Tuning a minibinder against a Streptomyces R3H domain-containing protein

We started with an 86-residue helical minibinder, lying with its third helix across a Streptomyces R3H domain-containing protein, or possibly one domain of it. All the structures, and the effects of every sequence change, were computed rather than measured.

The target sequence: MEPVRRSAAARIEIDLPDAGQTVLTPLTGEEELRARAAFLDHLTGELGRAAEVRFPAYTPEERLRLHALAEPLSARLGTPVRAETREVTAVWFVRAS

The starting binder: MLSEEELIEKAAQIAYEEVVKFLEEIKRTGDLENIDERKREMVLKYMELEREEMKKNGVPPENIPLLLNLARKKSLKMVKKYLEEQ

The predicted pose of the binder on its target:
């Protein structure tokens, strides 16, 4: 590990600040339900393998969609799952046990 | 027509290339002015490119958000490795 290898570029976090209220992937109500199911299936698998999962999210819409998953994830896993905003570029899912 | 895994990999590569170009330009210029805005613009650009690639390969609109997120997770790992190798 080089003592002075950190450049300005190396210190830049790649995750993005909030992109405002821009809707990047507009979906119909039915498409939203199917998208929600796809996210649930994926995150259930990830939370079965790890107690904490970081999921990058760059827009308010992306973050809202992810935050709404905590309750159904808790139900599927049989243990509390919290969705947390620690930095504005991601949502963290934390499973008890 | 690419498989889902091949498409995730291609989208991740698109993002990776744009991030590396961005980082190399900053390393070359040392210019950090408006860096948060410039980062946002760069990411929105590559997400648009990724979305277009998914549409071209017939991905239904409801599946695009998850695939964009999976590609993003993969590209962030690729960028992390790039930075470790600097």
């Amino acid at each position: 590990m080089e003592p002075v290898r950190r450049s300005a570029a190396a210190r830049i976090e790649i995750d993005l600040p909030d992109a405002g209220q821009t809707v990047l992937t507009p979906l119909t109500g039915e498409e939203e339900l199917r998208a929600r199911a796809a996210f649930l299936d994926h995150l259930t698998g990830e939370l079965g393998r790890a107690a904490e999962v970081r999921f990058p999210a760059y827009t308010p819409e992306e973050r809202l969609r992810l935050h709404a998953l905590a309750e159904p994830l808790s139900a599927r896993l049989g243990t509390p799952v919290r969705a947390e905003t620690r930095e504005v570029t991601a949502v963290w899912f934390v499973r008890a046990s | 027509m690419l498989s889902e895994e091949e498409l995730i990999e291609k989208a991740a590569q698109i993002a990776y290339e744009e991030v590396v170009k961005f980082l190399e330009e900053i390393k070359r210029t040392g210019d950090l002015e408006n860096i948060d805005e410039r980062k946002r613009e760069m990411v929105l650009k590559y997400m648009e490119l990724e979305r277009e690639e998914m549409k071209k390969n017939g991905v239904p609109p409801e599946n695009i958000p998850l695939l964009l997120n999976l590609a993003r997770k993969k590209s962030l790992k690729m960028v992390k490795k790039y930075l470790e190798e600097q």

That third helix ran from the target's helical face, around A38, F39 and H42, onto a strand carrying F55 and P56. The second helix reached target L16, L24 and Y58, and the first rested near target I12 and I14. Every substitution we discuss was in the binder.

The first mutant was D36M/R72Y. D36 grazed target P17, while R72 lay against target P56 and Y58, hydrogen-bonded to the P56 backbone and paired with target E62. Once these substitutions were in, predicted affinity was lower, and no reliable pose emerged. Tyrosine may have fitted poorly where flexible arginine had lain, but D36M could also have been responsible.

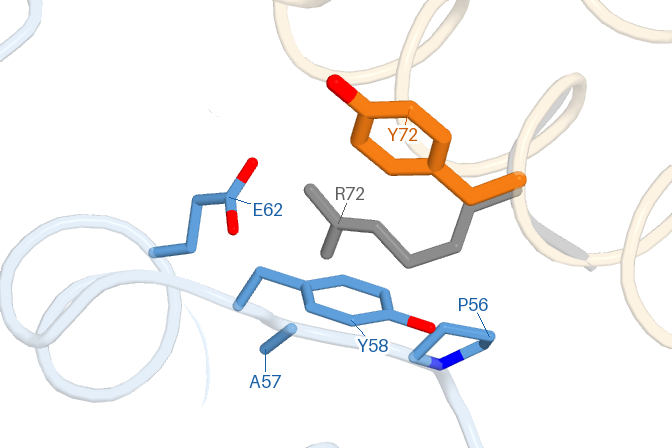
R72Y beside target P56, Y58 and E62, with the old side chain gray, the new one orange and target residues blue. Only one of the repeated predictions is pictured each time, with dashes for its possible hydrogen bonds; the description keeps to bonds found in a majority of the models.

Next came K73R, at a lysine that formed a salt bridge with target E46 and rested on target F55 and P56. Predicted binding went up sharply, and this became the working design. Arginine kept the same partners, while binder N69 gained a hydrogen bond to the target's P56 backbone and left F39. The helix may have settled better in this background, though the contacts hardly explained so large a gain.

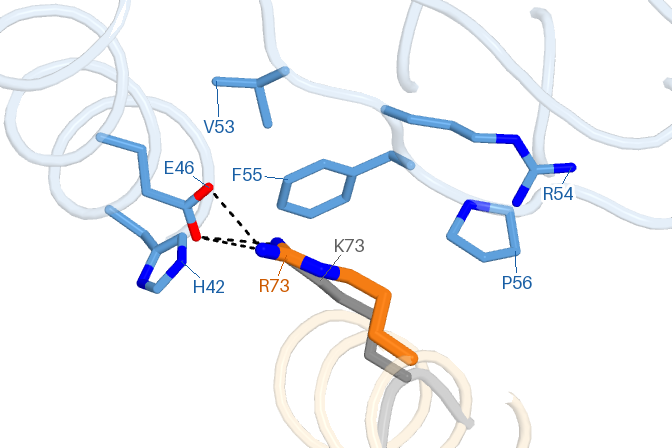
K73R among target E46, F55 and P56.

In E48A/P61A/R72V, E48 had no consistent partner, P61 touched target E31, and R72 still held target P56, Y58 and E62. Here the substitutions greatly lowered predicted binding. A61 only brushed the target, and V72 kept P56 and Y58 but lost the salt bridge and backbone hydrogen bond. Shortening side chains near both ends of the helix may have loosened it, but no single substitution could be blamed.

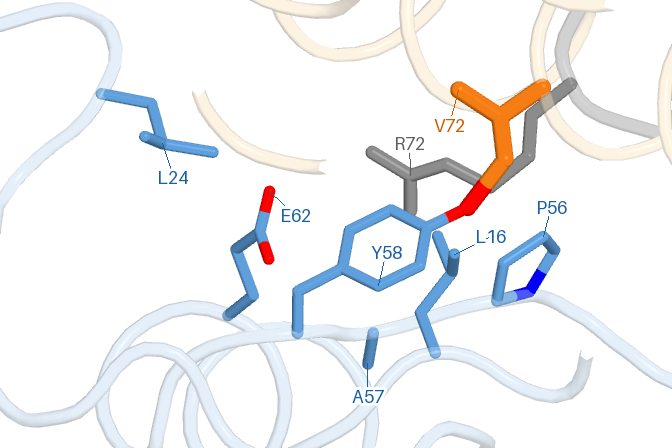
R72V near target P56, Y58 and E62.

L49F/L76E changed one leucine away from the interface and another that lay on target I14 and P56. Under this pair, the modelled interface became stronger, and both joined the working design. F49 stayed clear of the target. E76 kept P56, formed a salt bridge with target R54 and hydrogen-bonded to target Y58. An acid plausibly suited that polar edge, although it was not tested apart from F49.

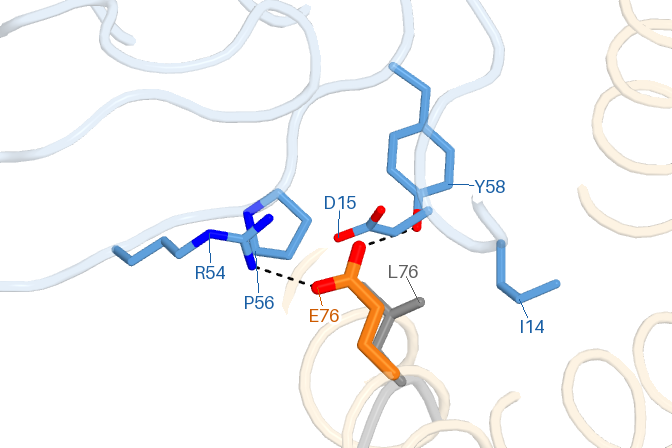
L76E with target I14, R54, P56 and Y58.

We then assessed E48A alone, at a glutamate that just brushed target L24. The mutant was predicted to perform like the working design, which was retained. Alanine made no lasting contact, suggesting that the glutamate had contributed little.

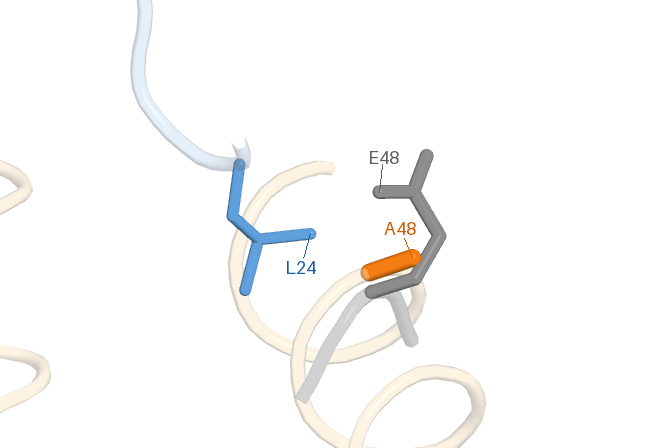
E48A beside target L24.

R73L/E76K replaced the binder's partners for target E46 and R54, both of which also touched target P56. Predicted affinity afterwards was greatly reduced, with no dependable pose. Leucine could not pair with an acid, and lysine would have put a positive charge near R54, so either could have done the damage.

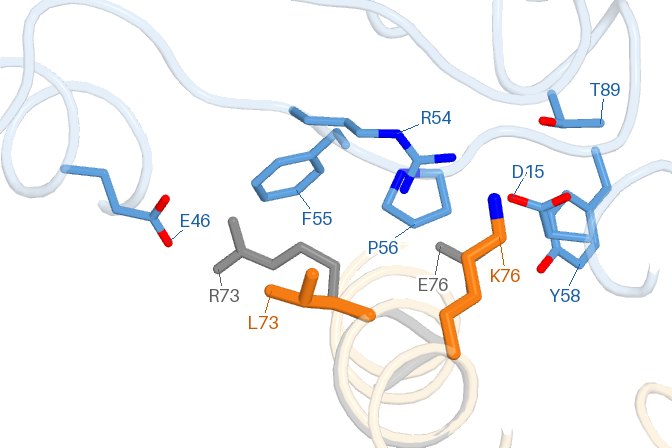
R73L/E76K laid onto the earlier design's pose, with target E46, R54, F55 and P56.

P61A, on its own, removed the proline that rested against target E31. With alanine in the sequence, expected affinity was essentially unchanged, and we kept the proline. A61 only skimmed target L27 and E31, so this contact seemed dispensable.

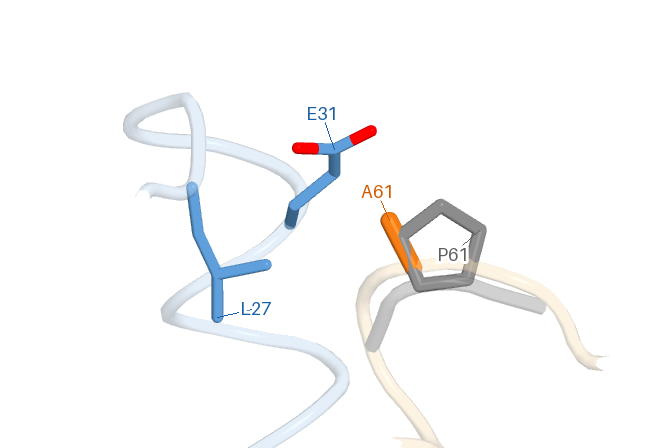
P61A near target L27 and E31.

In L32E/A71M/E76K, L32 and A71 had no stable contacts, whereas E76 engaged target R54, P56 and Y58. Predicted binding went down steeply. E32 reached target M1 and paired with R11, and M71 found no partner. K76 paired with target D15 but sat close to the like charge of R54. That repulsion was a likely cause, and both mutants carrying K76 fared badly, though neither isolated it.

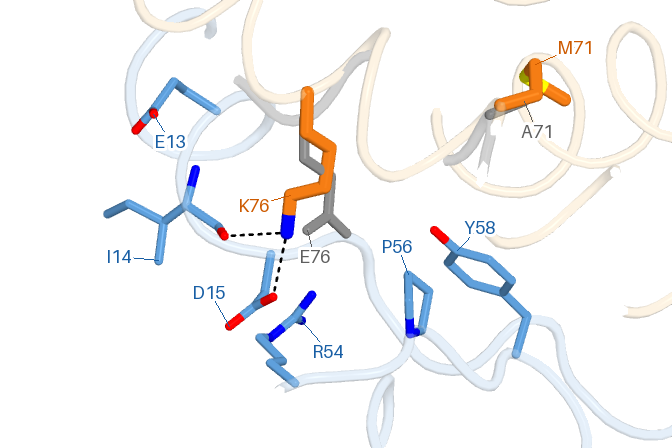
E76K and A71M, with target D15, R54, P56 and Y58.

K27F/K39R/L66K changed a lysine with no regular contact, a lysine hydrogen-bonded to the target's E13 backbone, and a leucine nestled among target A38, F39, H42 and F55. Here the substitutions cut predicted binding sharply. F27 found target R6 and A9, and R39 moved to target L16, but K66 lost H42 and F55. A charge in that largely hydrophobic patch probably cost more than the new contacts returned.

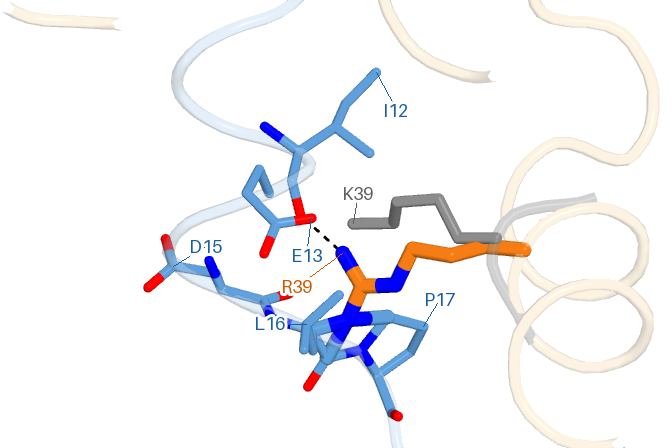
K39R near target E13, D15 and L16.

R51F/R73F replaced two arginines. R51 hydrogen-bonded to the target's L24 backbone and touched T25, and R73 paired with target E46 over F55 and P56. Under these substitutions, the modelled interface became much weaker, and the binder could not be placed with confidence. Phenylalanine could supply neither the hydrogen bond nor the charge, and either loss might have mattered.

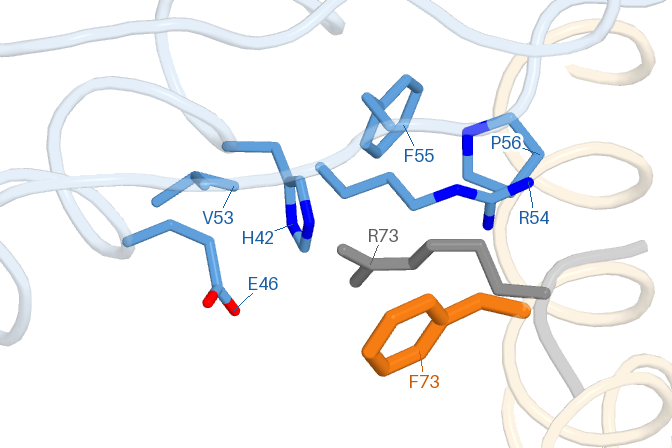
R73F among target E46, F55 and P56.

We next assessed Y46F/P65K/L70W. Y46 lightly touched target Y58, P65 sat on target T25, F39 and R65, and L70 met target H42 and F55. The mutant was predicted to underperform the working design by a wide margin, and its pose was uncertain. Larger side chains may have crowded the interface, and lysine may have repelled target R65.

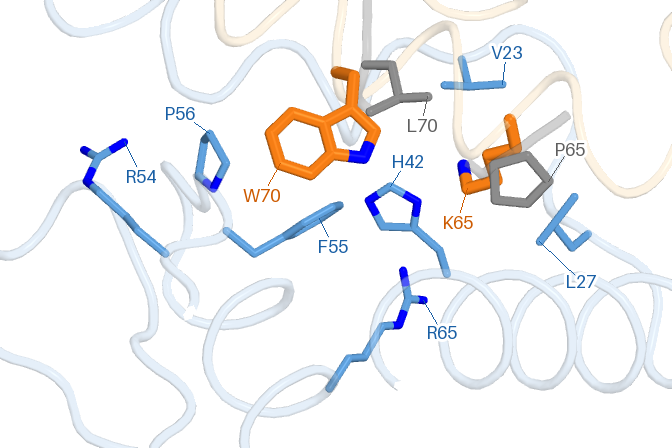
L70W and P65K, with target H42, F55 and R65.

In E41K/N69T/R72V, E41 had no steady partner, N69 touched target F39 and F55, and R72 lay on target P56 and Y58 while pairing with target E62. Predicted affinity improved, and all three were carried forward. The pose shifted, with T69 on target F55 and P56, V72 on P56, and binder L44 moving from target A19 and T22 to Y58. K41 made no contact. Compact, branched side chains may have fitted the strand well together. Since R72V had also appeared in a much poorer mutant, its effect seemed to depend on its companions.

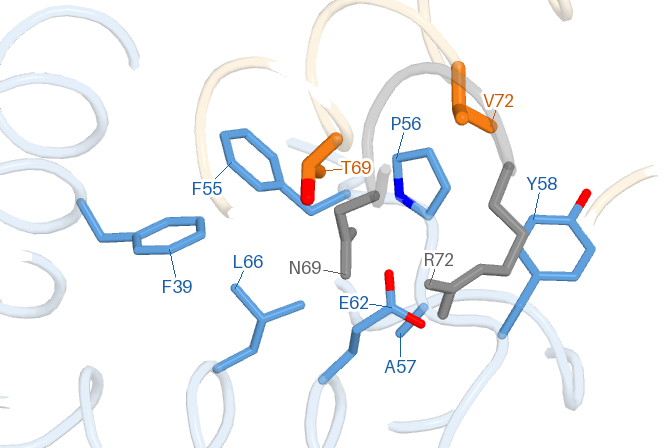
N69T and R72V around target F55, P56 and Y58.

R73K restored lysine where arginine paired with target E46, hydrogen-bonded to the target's R54 backbone and lay on F55 and P56. Once lysine was back, predicted affinity was about the same, and arginine stayed. Lysine kept all those contacts. Either long, positive side chain apparently served here, so arginine's earlier advantage probably depended on the background.

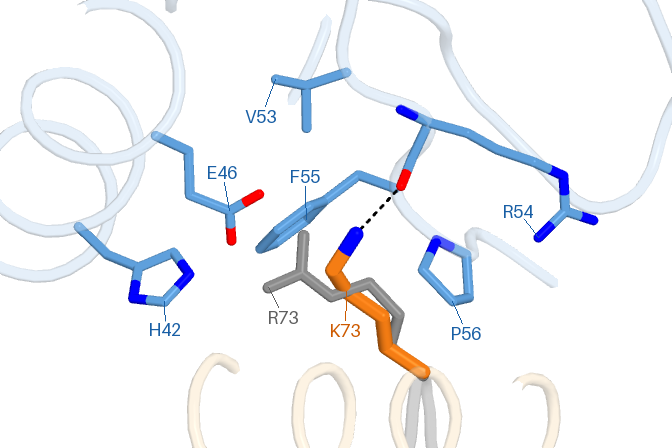
R73K with target E46, R54, F55 and P56.

R51L/L66V altered the arginine bonded to the target's L24 backbone and the leucine among target A38, F39, H42 and F55. Predicted binding fell heavily, leaving no trustworthy pose. Leucine could not make that hydrogen bond, and valine may have been too short for the patch. The two effects could not be separated.

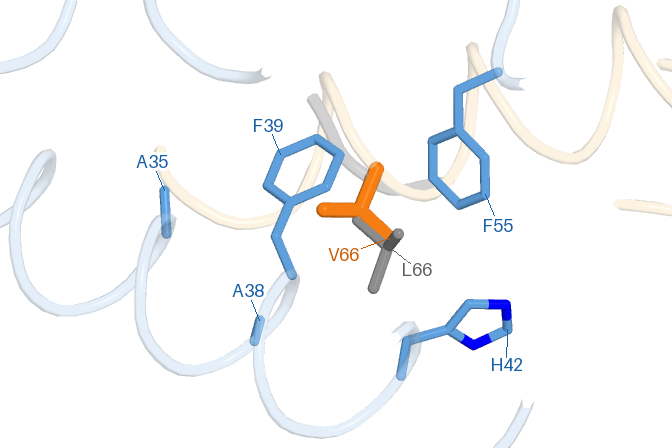
L66V laid onto the earlier design's pose, with target A38, F39, H42 and F55.

E62M changed a binder glutamate that lay against target E31, R34 and A35, close to the like charge of E31. Here one substitution greatly lowered predicted binding, and no convincing pose remained. The glutamate had paired with target R34 in the starting design, so attraction to that arginine may have outweighed the repulsion, although the working design's contacts did not establish this.

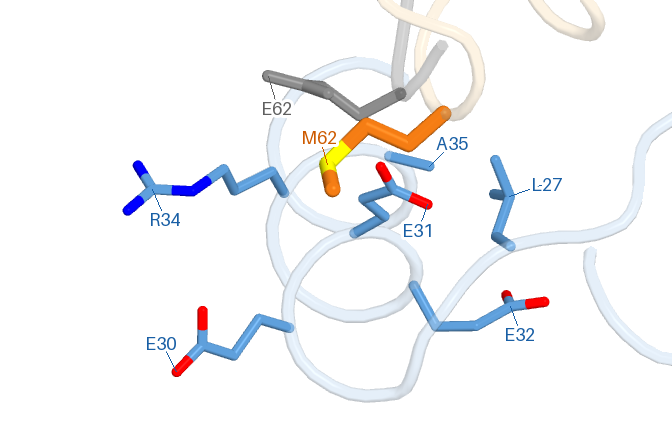
E62M laid onto the earlier design's pose, with target E31, R34 and A35.

In V43I/T69I/E76L, V43 touched target Y58, T69 sat on target F55 and P56, and E76 engaged target R54, P56 and Y58. Under these substitutions, the modelled interface became far weaker, with no well-defined pose. Leucine gave up the salt bridge and hydrogen bond, and the bulkier isoleucines may have crowded their sites.

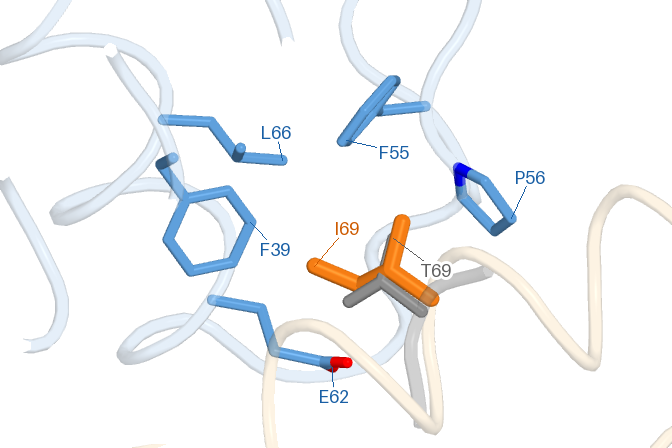
T69I laid onto the earlier design's pose, with target F39, F55 and P56.

The best design overall therefore carried E41K/L49F/N69T/R72V/K73R/L76E. It had a confidently modelled interface and was predicted to bind far better than the start.

Its sequence: MLSEEELIEKAAQIAYEEVVKFLEEIKRTGDLENIDERKRKMVLKYMEFEREEMKKNGVPPENIPLLLTLAVRKSEKMVKKYLEEQ

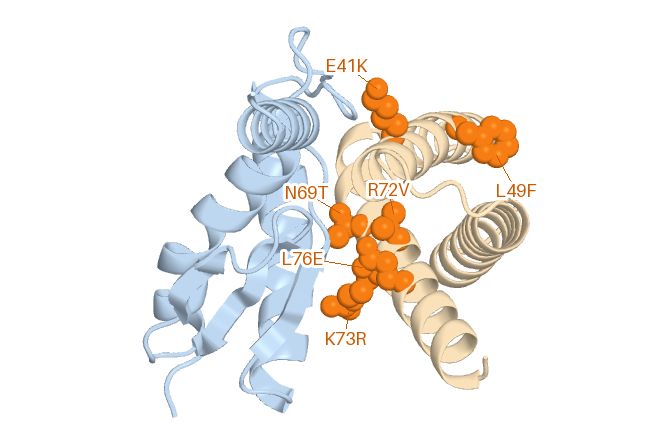
The final complex, with the target pale blue, the binder pale orange and side chains that differ from the start as orange spheres.

So what did this target want? The predictions favored a third helix with compact P65 and leucines at 66 and 70 on the patch around target F39, H42 and F55, and small T69 and V72 over target P56. They favored matching charges around that center: arginine or lysine at binder 73 for target E46, and glutamate at binder 76 for target R54 and Y58. Binder E62, beside target R34, was worth keeping despite its acidic neighbor. On the second helix, R51 bonded to the target's L24 backbone, and V43 and L44 lay on target Y58. Binder 48 and 61 each tolerated alanine, though not together with R72V.

The predictions argued most directly against methionine at binder 62. With less certainty, because these substitutions came in combinations, they disfavored lysine at 65, 66 or 76, valine at 66, extra bulk at 69 or 70, and hydrophobic replacements at 51, 73 or 76.